# Engineering an antibody Fv against a Vgr OB-fold domain

The target is the Gp5/Type VI secretion system Vgr protein OB-fold domain-containing protein, from Bacteria.

Target sequence: MIYHGIFRGICIDNLDPQARGRVLVRVPAVFGGDDASWAMPCRALGMPGAAPPSVGEAVWVMFEGGDPSHPVIMGTYPQ

Starting antibody Fv, heavy chain then light chain, each numbered sequentially: VH: EVKLQQSGAELVKPGASVKLSCTASGFSDTDRYIHWVKQRPGQGLEWIGRIDTEEGDTKYDPKFQGKATITVDMYSNIAYLRLTSLTSEDTAVYYCGRAAIKLRKFLWGAGTTVTVSS VL: DIELTQSPSSVPVTLGESVSISCRSSTSLLKPNRPSKIYWFLQRPGQSPQLLIYYVSLRQSGVSDRFSGSGSGTDFTLRISRVEAGDFGVYYCLQALKGLGTFGSGTKLEIK

The predicted pose of the binder on its target:
Amino acid sequence: MIYHGIFRGICIDNLDPQARGRVLVRVPAVFGGDDASWAMPCRALGMPGAAPPSVGEAVWVMFEGGDPSHPVIMGTYPQ
Amino acid sequence: EVKLQQSGAELVKPGASVKLSCTASGFSDTDRYIHWVKQRPGQGLEWIGRIDTEEGDTKYDPKFQGKATITVDMYSNIAYLRLTSLTSEDTAVYYCGRAAIKLRKFLWGAGTTVTVSS
Amino acid sequence: DIELTQSPSSVPVTLGESVSISCRSSTSLLKPNRPSKIYWFLQRPGQSPQLLIYYVSLRQSGVSDRFSGSGSGTDFTLRISRVEAGDFGVYYCLQALKGLGTFGSGTKLEIK
């Protein structure tokens, strides 16, 4: 299935074992309630790397080409 | 403080029902699932099922379908495990567990002993 | 239905040694960027279980780096380096699949 647009997620871990700056996220509308995926960060052009979301923080997620195996963290939002 | 507090020991007769409680405090809205686990004397852990505290839906191991019912009262933050048609095979310690995501911890209650004896 | 086989069923260990415990699943579900839902617990005598490792290799907060998890597909391993007195007890793996959980049969770590 292809998932276009933006989805709500939650950061459940921010210590990427591959040291690629990925964040482990739940996206219930896409993965189901207890599944999680490592997501790539999105960084503004010309800006230094930002700190990752805190564990438990709400995030906005999109998928590269709508592919649920390639989530991207677009930012955070207040809860 | 984040904790799970379980109800006290139960001594019940075969054929009866029992309702065990697990009171959750200090968890956040993102800590969705409460799990129940059984352990018979001298034996391993058996996963019974879990409830989604936001949506109320449940999942059960097939061995516990018809035996166990999990519910939650969201105002009191109490989860329940109801066991029916009790037999000696239901004599066990029953644990509840819940992840506290912000703490990177999974918390367990101390367990409730159920003894089914005639 | 998921079956989880742990080996060995018991292992005697001398303090300071390293040990590995195996967990083999009858079912594999590999998806890109999705860690397997494999968890490791320790239950010390007379106590509630304690989570050590979640999603194959991530340590619960406060768990010593002497514990490490690895594996993929159907084969998963918990390694305990420099075994201490507090490490003795029964270790359980658990696999979550389609919202259902299954515990392995347990591995007893005991003093040699």

Every structure and outcome below is computed, not measured, so real binding may differ from what is described.

## 1. Light-chain Lys31Asp/Lys37Arg

This variant changes two basic residues in CDR-L1. In the parent sequence, here the starting design, light-chain Lys31 has no steady contact with the target. Light-chain Lys37 forms salt bridges with target Asp34 and Asp35 and packs against Asp35.

Bearing the Lys31Asp/Lys37Arg substitutions, the binder is predicted to bind the target less strongly, and the parent sequence stays in place. The modelled complex is too uncertain to give reliable new contacts. Arginine keeps the positive charge at position 37, so charge loss there cannot be the explanation; the pair leaves open which change matters.

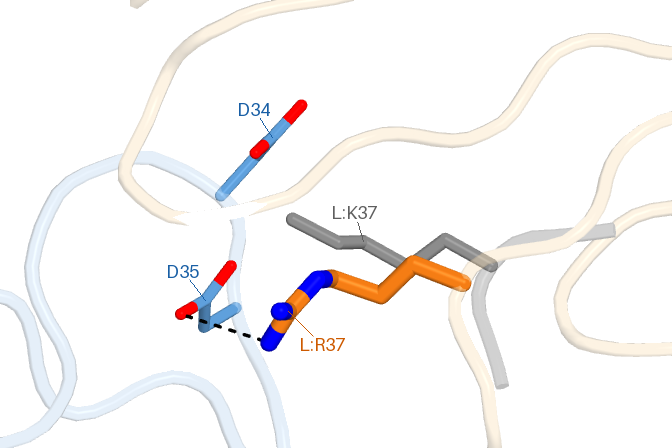
Light-chain Lys37Arg near target Asp34 and Asp35, with the old side chain in gray, the new one in orange and the target's residues in blue. Only one of the repeated predictions is pictured each time, with dashes for its possible hydrogen bonds; the description keeps to bonds found in a majority of the models.

## 2. Heavy-chain Arg104Gln with light-chain Asn33Val

Heavy-chain Arg104, in CDR-H3, forms a salt bridge with target Asp13, hydrogen-bonds to Asn14 and packs on Leu15 and Val55. Light-chain Asn33, in CDR-L1, uses its backbone to hydrogen-bond to Ser37 and to the backbone of Trp38, while its side chain hydrogen-bonds to the backbone of Ser69.

Now, when it comes to Arg104Gln/Asn33Val, binding to the target is predicted to get worse, and the starting design remains the parent. No dependable contacts emerge for either new residue. Glutamine is uncharged and cannot keep the salt bridge to Asp13, which probably contributes, though valine also gives up a polar side chain.

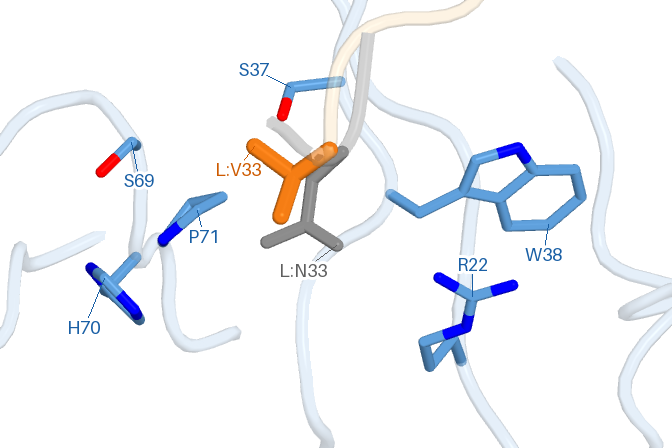
Light-chain Asn33Val with target Arg22, Ser37, Trp38, Ser69, His70 and Pro71.

## 3. Light-chain Tyr55Ala/Leu58Phe

Both substitutions fall in CDR-L2. Light-chain Tyr55 packs on target Ile12 and Leu24, and its side chain hydrogen-bonds to the backbone of Asp34. Light-chain Leu58 packs on Asp13 and Trp38.

Engagement of the target by the Tyr55Ala/Leu58Phe variant is predicted to wane severely, so the parent sequence is unchanged. The model does not place this interface well enough to assign new contacts. Alanine lacks both the aromatic ring and the hydroxyl group of tyrosine, a likely cost, but the bulkier phenylalanine at position 58 may share the blame.

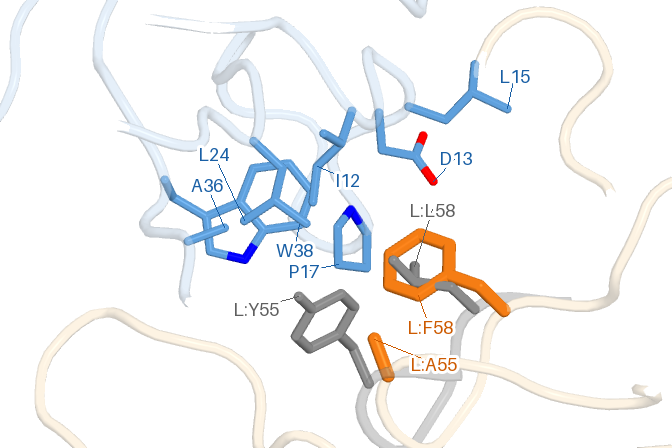
Light-chain Tyr55Ala and Leu58Phe with target Ile12, Asp13, Leu15, Pro17, Leu24, Ala36 and Trp38.

## 4. Heavy-chain Tyr33Lys with light-chain Arg34Lys

Heavy-chain Tyr33, in CDR-H1, packs on target Gly33 and Asp34. Light-chain Arg34, in CDR-L1, packs on Phe31 and Ser37 and forms a salt bridge with Asp35.

Bearing the Tyr33Lys/Arg34Lys substitutions, the binder is predicted to bind the target with about the same strength, and the parent sequence is kept. Heavy-chain Lys33 forms a salt bridge with Asp34 and a side-chain hydrogen bond to the backbone of Gly33. Light-chain Lys34 keeps the salt bridge with Asp35 and packs on Asp35 and Ser37.

Elsewhere, heavy-chain Arg50 gains a salt bridge with Asp34, and light-chain Asn33 packs on Trp38 and hydrogen-bonds to its backbone. In exchange, light-chain Lys37 loses its salt bridge with Asp34, and Leu58 loses its packing on Trp38. Positive charge suits this acidic patch, but the gains and losses appear to offset one another.

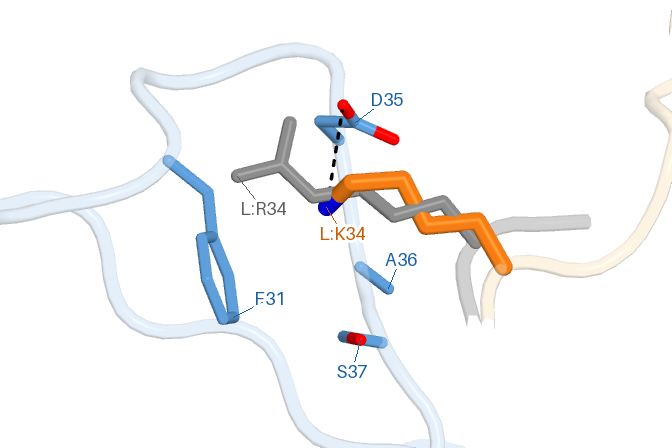
Light-chain Arg34Lys with target Phe31, Asp35, Ala36 and Ser37.

## 5. Light-chain Ala96Lys

Light-chain Ala96 sits in CDR-L3 and makes no steady contact with the target. This single substitution replaces a small, neutral side chain with a long, positively charged one.

Now, when it comes to Ala96Lys, binding to the target is predicted to stay roughly where it was, and the parent sequence does not change. The new lysine forms a salt bridge with target Asp34. The charges are complementary, yet one added salt bridge does not translate into a predicted gain in this setting.

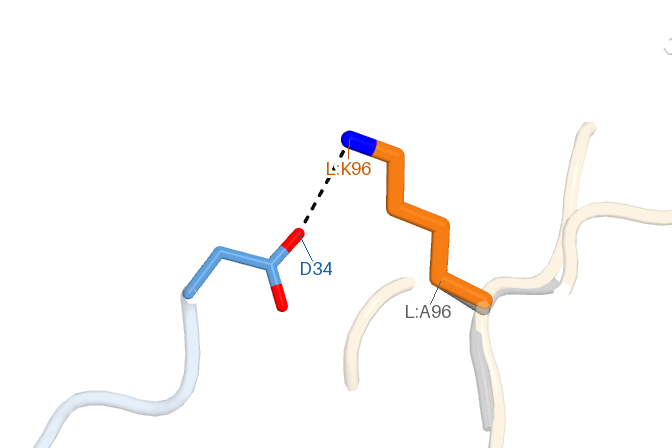
Light-chain Ala96Lys with target Asp34.

## 6. Light-chain Pro32Arg/Arg34Leu/Lys37Pro

These three substitutions rework CDR-L1. Light-chain Pro32 makes only slight contact with target Ser69. Light-chain Arg34 packs on Phe31 and Ser37 and forms a salt bridge with Asp35, while light-chain Lys37 forms salt bridges with Asp34 and Asp35 and packs on Asp35.

Engagement of the target by the Pro32Arg/Arg34Leu/Lys37Pro variant is predicted to fall sharply, leaving the parent sequence as before. Its binding arrangement is not resolved with any certainty. Leucine and proline remove two positive charges that face acidic residues, a probable contributor, although the three changes cannot be separated.

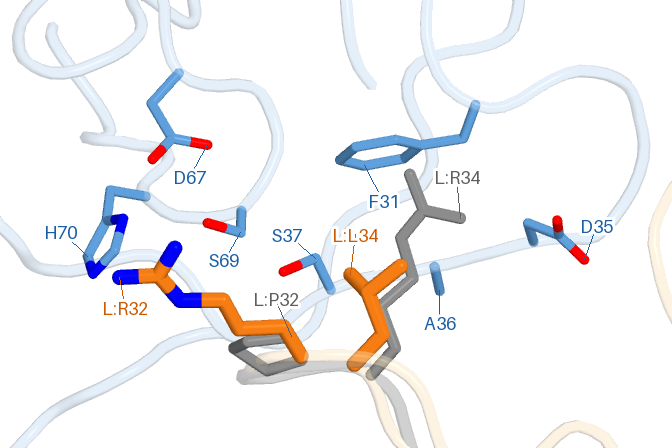
Light-chain Pro32Arg and Arg34Leu with target Phe31, Asp35, Ala36, Ser37, Asp67, Ser69 and His70.

## 7. Heavy-chain Tyr33Phe/Lys102Asn with light-chain Leu58Asn

Heavy-chain Tyr33 packs on target Gly33 and Asp34, heavy-chain Lys102 in CDR-H3 packs on Gly56, and light-chain Leu58 packs on Asp13 and Trp38. The variant alters all three residues.

Bearing the Tyr33Phe/Lys102Asn/Leu58Asn substitutions, the binder is predicted to bind the target far less strongly, and the parent sequence stands. The new contacts cannot be read with confidence. Polar asparagine is a poor replacement for leucine against Trp38, which may explain part of the loss, but no single change can be held responsible.

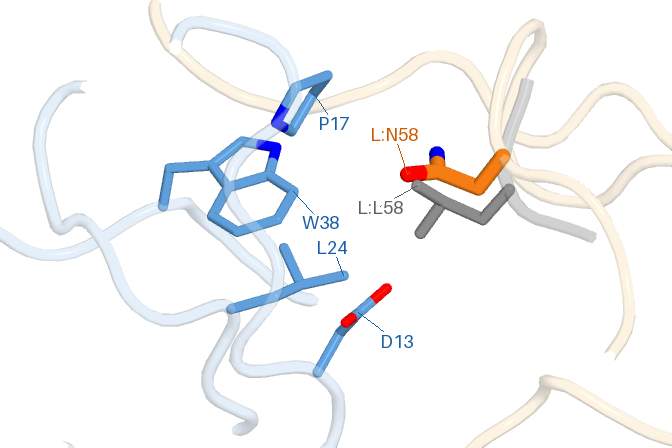
Light-chain Leu58Asn with target Asp13, Pro17, Leu24 and Trp38.

## 8. Light-chain Lys37Arg/Ala96Lys

Light-chain Lys37 begins with salt bridges to target Asp34 and Asp35 and packing on Asp35. Light-chain Ala96 has no steady target contact. The variant therefore keeps one positive charge and adds another.

Now, when it comes to Lys37Arg/Ala96Lys, binding to the target is predicted to get better, and this variant becomes the parent sequence. Light-chain Arg37 packs on Asp35, and its side chain hydrogen-bonds to Ser37 and to the backbone of Ala36. Light-chain Lys96 forms salt bridges with both Asp34 and Asp35.

Light-chain Tyr55 also gains a side-chain hydrogen bond to the backbone of Ala36, whereas Arg34 loses its salt bridge with Asp35 and its packing on Ser37. Extra positive charge beside two aspartates is a reasonable explanation. Since Ala96Lys alone is predicted to be neutral, the gain may depend on Arg37 or on the pair.

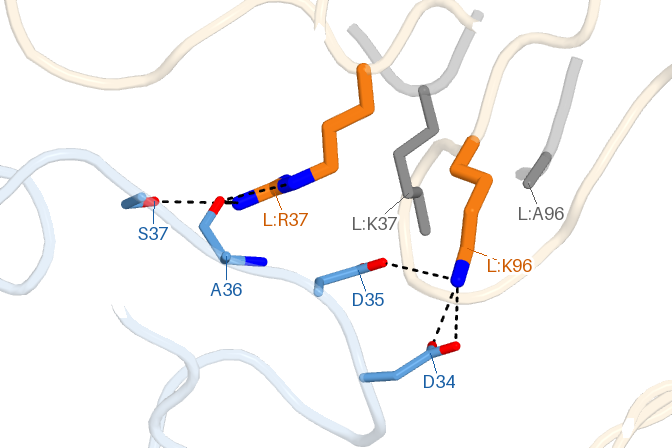
Light-chain Lys37Arg and Ala96Lys with target Asp34, Asp35, Ala36 and Ser37.

## 9. Heavy-chain Arg50Leu/Ile101Tyr with light-chain Ser57Trp

Heavy-chain Arg50, in CDR-H2, makes slight contact with target Gly33. Heavy-chain Ile101, in CDR-H3, packs on Ile10 and Ile12. Light-chain Ser57, in CDR-L2, lightly contacts Pro17.

Engagement of the target by the Arg50Leu/Ile101Tyr/Ser57Trp variant is predicted to weaken, so the parent sequence is retained. Leu50 has a slight contact with Asp34; Tyr101 packs on Ile12, Arg26 and Val55 and hydrogen-bonds to Arg26; Trp57 packs on Pro17.

Heavy-chain Thr30 gains a side-chain hydrogen bond to the backbone of Gly56, light-chain Asn33 gains one to the backbone of Trp38, and light-chain Arg34 regains its salt bridge with Asp35. Light-chain Tyr55, however, loses its hydrogen bond and packing at Ala36, and Leu58 loses its packing on Pro17. Taken together, these contacts do not explain the poorer result.

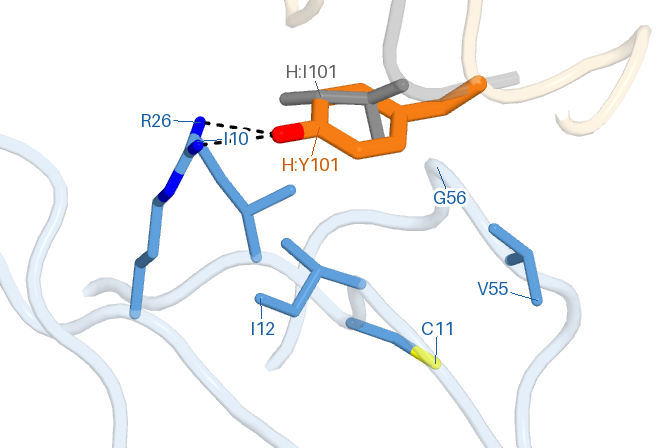
Heavy-chain Ile101Tyr with target Ile10, Cys11, Ile12, Arg26, Val55 and Gly56.

## 10. Heavy-chain Tyr33Trp with light-chain Leu58Ile

In the current parent, heavy-chain Tyr33 packs on target Arg26, Gly33 and Asp34, and its side chain hydrogen-bonds to the backbone of Gly33. Light-chain Leu58 packs on Asp13, Pro17 and Trp38.

Bearing the Tyr33Trp/Leu58Ile substitutions, the binder is predicted to bind the target less strongly, and the parent sequence is not replaced. Trp33 packs on Arg26, Pro28, Gly33 and Asp34, but Ile58 keeps only slight contacts with Asp13 and Leu24.

Heavy-chain Arg32 newly packs on Pro28, light-chain Lys31 forms a salt bridge with Asp35, and light-chain Asn33 hydrogen-bonds through its side chain to the backbone of Trp38. Light-chain Tyr54 loses its hydrogen bond to Asp13, as does Tyr55 its bond to the backbone of Ala36. Weaker nonpolar packing at position 58 is a plausible cause, but the pair does not isolate it.

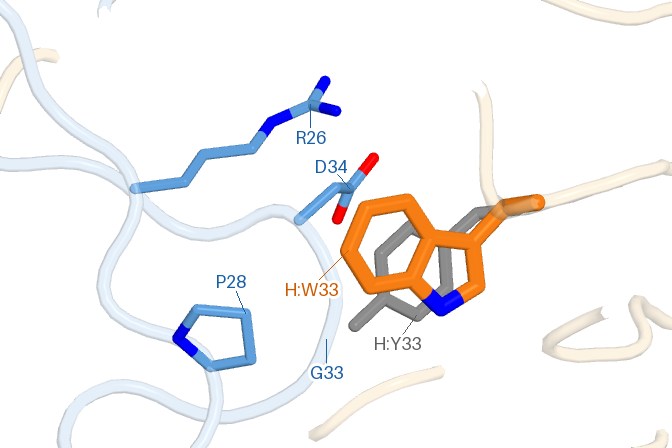
Heavy-chain Tyr33Trp with target Arg26, Pro28, Gly33 and Asp34.

## 11. Light-chain Pro35Asp

Light-chain Pro35, in CDR-L1, packs on target Ser37 and Trp38. This single substitution exchanges a nonpolar ring for a short, negatively charged side chain.

Now, when it comes to Pro35Asp, binding to the target is predicted to improve, and the variant becomes the new parent sequence. Light-chain Asp35 still packs on Trp38 and adds a side-chain hydrogen bond to that residue's backbone. The likely benefit is a polar interaction that proline's side chain cannot offer.

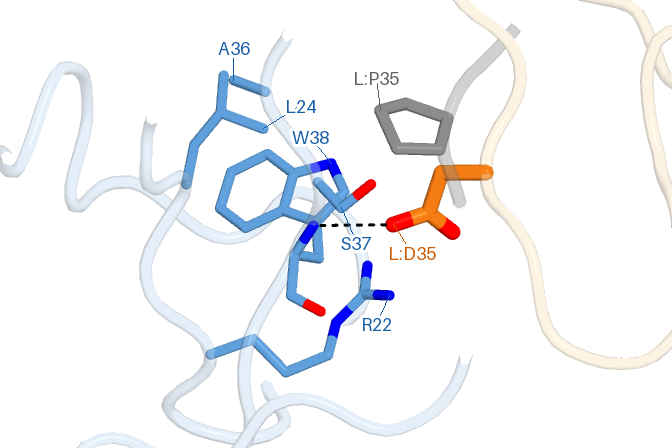
Light-chain Pro35Asp with target Arg22, Leu24, Ala36, Ser37 and Trp38.

## 12. Heavy-chain Arg104Asn

Heavy-chain Arg104 packs on target Asp13, forms a salt bridge with it and hydrogen-bonds to Asn14. Here it is the only residue changed.

Engagement of the target by the Arg104Asn variant is predicted to decline, so the parent sequence carries on. Asn104 retains only slight contact with Asp13. Asparagine is shorter and uncharged, so losing the salt bridge is the probable reason.

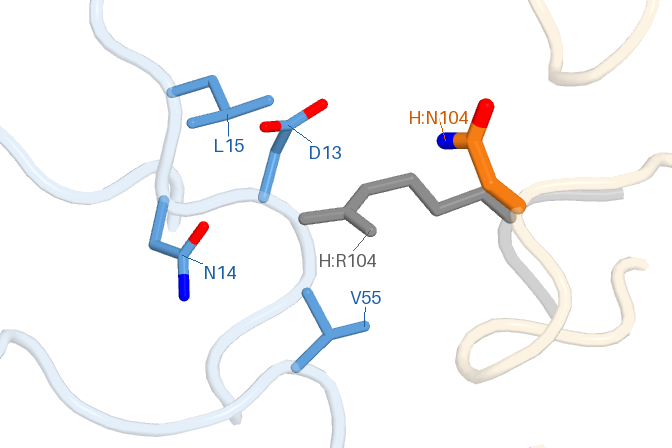
Heavy-chain Arg104Asn with target Asp13, Asn14, Leu15 and Val55.

## 13. Heavy-chain Arg50Ser/Ala99Trp/Phe106Tyr

Heavy-chain Arg50 makes slight contact with target Gly33. Heavy-chain Ala99 and Phe106, both in CDR-H3, have no steady target contact.

Bearing the Arg50Ser/Ala99Trp/Phe106Tyr substitutions, the binder is predicted to bind the target more strongly, and it becomes the parent sequence. Trp99 makes slight contacts with Ile12 and Arg26, while Ser50 and Tyr106 make no steady ones.

Nearby, the backbone of heavy-chain Asp31 hydrogen-bonds to Arg26, heavy-chain Lys59 packs on Gly32, and light-chain Asp35 hydrogen-bonds to Ser37. Heavy-chain Tyr33 loses its packing on Arg26. The benefit may be largely indirect, and it cannot be assigned to any one of the three changes.

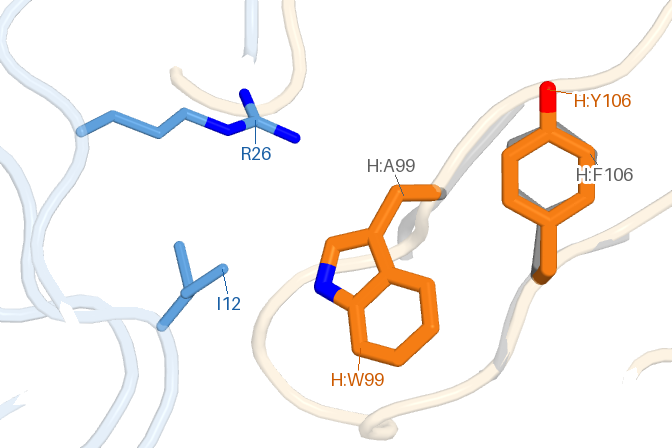
Heavy-chain Ala99Trp and Phe106Tyr with target Ile12 and Arg26.

## 14. Heavy-chain Arg104Tyr with light-chain Asn33Arg/Leu58Tyr

Heavy-chain Arg104 forms a salt bridge with target Asp13, hydrogen-bonds to Asn14 and packs on Val55. Light-chain Asn33 packs on Ser69, and light-chain Leu58 packs on Pro17 and Trp38.

Now, when it comes to Arg104Tyr/Asn33Arg/Leu58Tyr, binding to the target is predicted to get much worse, and the parent sequence is maintained. Tyr104 packs on Asp13, Leu15 and Val55 and keeps the hydrogen bond to Asn14. Arg33 has slight contact with Ser69, and Tyr58 packs on Pro17 and Trp38 while hydrogen-bonding to Trp38.

Light-chain Arg37 gains packing on Phe31, and heavy-chain Ile101 loses packing on Arg26. Tyrosine makes many contacts at position 104 but cannot replace arginine's charge opposite Asp13, which likely accounts for some of the loss.

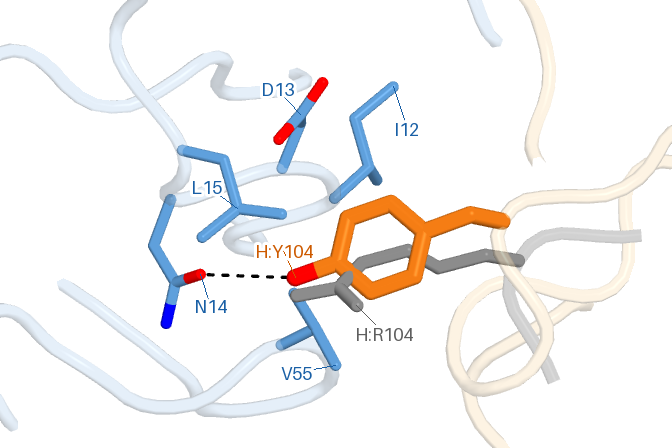
Heavy-chain Arg104Tyr with target Ile12, Asp13, Asn14, Leu15 and Val55.

## 15. Light-chain Lys31Asp

Light-chain Lys31 makes slight contact with target Ser69. The substitution reverses its charge, this time with no other change.

Engagement of the target by the Lys31Asp variant is predicted to persist almost unchanged, and the parent sequence remains. Light-chain Asp31 hydrogen-bonds to Ser69 but lies near the like-charged target Asp67. Light-chain Asp35 gains a salt bridge with Arg22 and loses its hydrogen bond to Ser37. These favorable and unfavorable effects may roughly cancel.

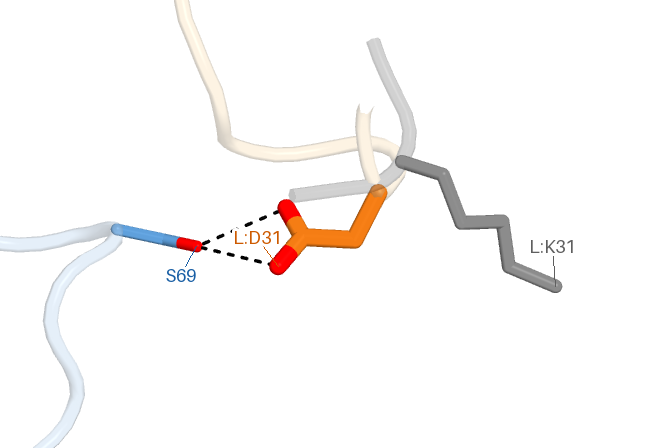
Light-chain Lys31Asp with target Ser69.

## 16. Heavy-chain Ala100Glu

Heavy-chain Ala100 lies in CDR-H3, next to Ile101, without steady contact with the target. Glutamate introduces a larger, negatively charged side chain there.

Bearing the Ala100Glu substitution, the binder is predicted to bind the target less strongly, and the parent sequence holds. Glu100 itself makes no steady contact. Heavy-chain Asp31 exchanges its backbone hydrogen bond to Arg26 for a salt bridge, heavy-chain Ile101 loses packing on Arg26, and light-chain Asn33 loses packing on Ser69. The effect therefore seems indirect, perhaps because the larger side chain disturbs neighboring residues.

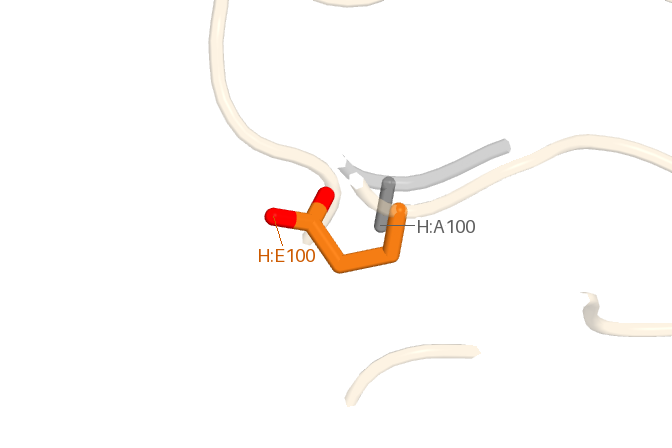
Heavy-chain Ala100Glu, with no target residue close enough to be drawn.

## 17. Heavy-chain Tyr33Trp with light-chain Tyr54Phe

Heavy-chain Tyr33 packs on target Gly33 and Asp34, and its side chain hydrogen-bonds to the backbone of Gly33. Light-chain Tyr54, a framework residue, packs on Asp13 and hydrogen-bonds to it.

Now, when it comes to Tyr33Trp/Tyr54Phe, binding to the target is predicted to stay about where it was, and the parent sequence is not displaced. Trp33 packs on Arg26, Pro28, Gly33 and Asp34. Phe54 has only slight contacts with Asp13 and Leu24, and light-chain Asn33 loses its packing on Ser69. Broader aromatic packing by tryptophan may compensate for the lost hydrogen bonds.

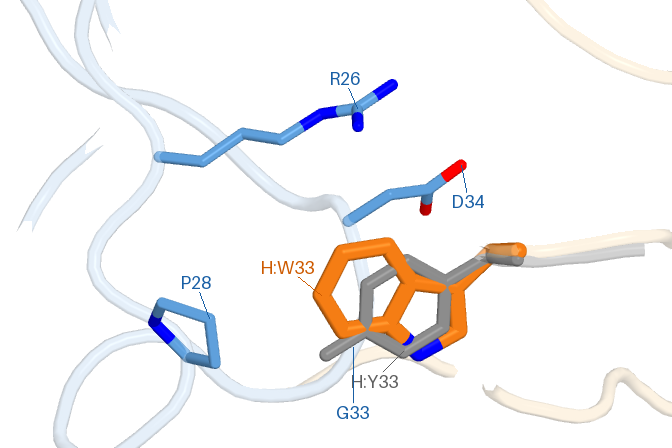
Heavy-chain Tyr33Trp with target Arg26, Pro28, Gly33 and Asp34.

## The final design

The best design overall is the variant from section 13. It combines light-chain Pro35Asp, Lys37Arg and Ala96Lys with heavy-chain Arg50Ser, Ala99Trp and Phe106Tyr, and it is predicted to bind far more strongly than the starting design.

Final antibody Fv, heavy chain then light chain: VH: EVKLQQSGAELVKPGASVKLSCTASGFSDTDRYIHWVKQRPGQGLEWIGSIDTEEGDTKYDPKFQGKATITVDMYSNIAYLRLTSLTSEDTAVYYCGRWAIKLRKYLWGAGTTVTVSS VL: DIELTQSPSSVPVTLGESVSISCRSSTSLLKPNRDSRIYWFLQRPGQSPQLLIYYVSLRQSGVSDRFSGSGSGTDFTLRISRVEAGDFGVYYCLQKLKGLGTFGSGTKLEIK

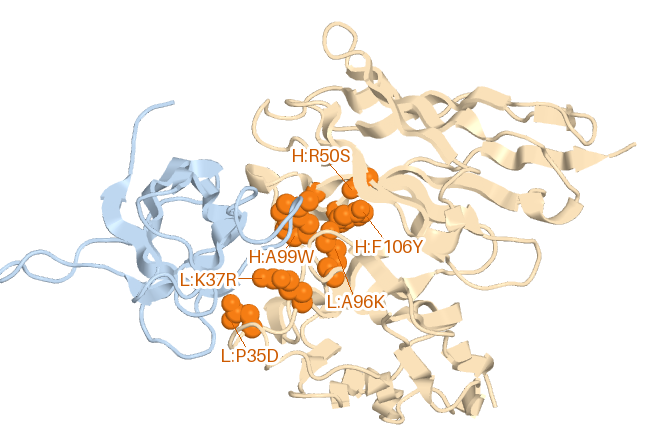
The whole final complex, with the target in pale blue, the binder in pale orange and the side chains that differ from the start as orange spheres.

## What this target wants from a binder

The predictions favor positive charge opposite target Asp34 and Asp35. Light-chain Arg37 and Lys96 provide it in the final design, although their benefit appears as a pair. Position 34 of the light chain accepts lysine in a neutral pair, while leucine appears only in a much weaker triple variant.

Heavy-chain position 104 calls for arginine opposite target Asp13. Glutamine, asparagine and tyrosine all accompany predicted losses, and asparagine does so alone.

Around target Trp38, light-chain position 35 favors a short polar side chain: aspartate improves on proline by itself. Leucine looks like the safest choice at light-chain position 58, since phenylalanine, asparagine, isoleucine and tyrosine all occur in weaker variants, though never alone. Light-chain Tyr55 also seems worth keeping, because its one replacement, alanine, belongs to a much weaker pair.

Heavy-chain position 33 is more forgiving, with lysine and tryptophan each appearing in a neutral pair. Light-chain position 31 tolerates aspartate in the final design.

The predictions advise against removing the charge at heavy-chain position 104 or placing glutamate at heavy-chain position 100. They also show that residues with little direct contact can matter, as the heavy-chain Arg50Ser/Ala99Trp/Phe106Tyr combination does, and that a longer list of contacts does not guarantee stronger predicted binding.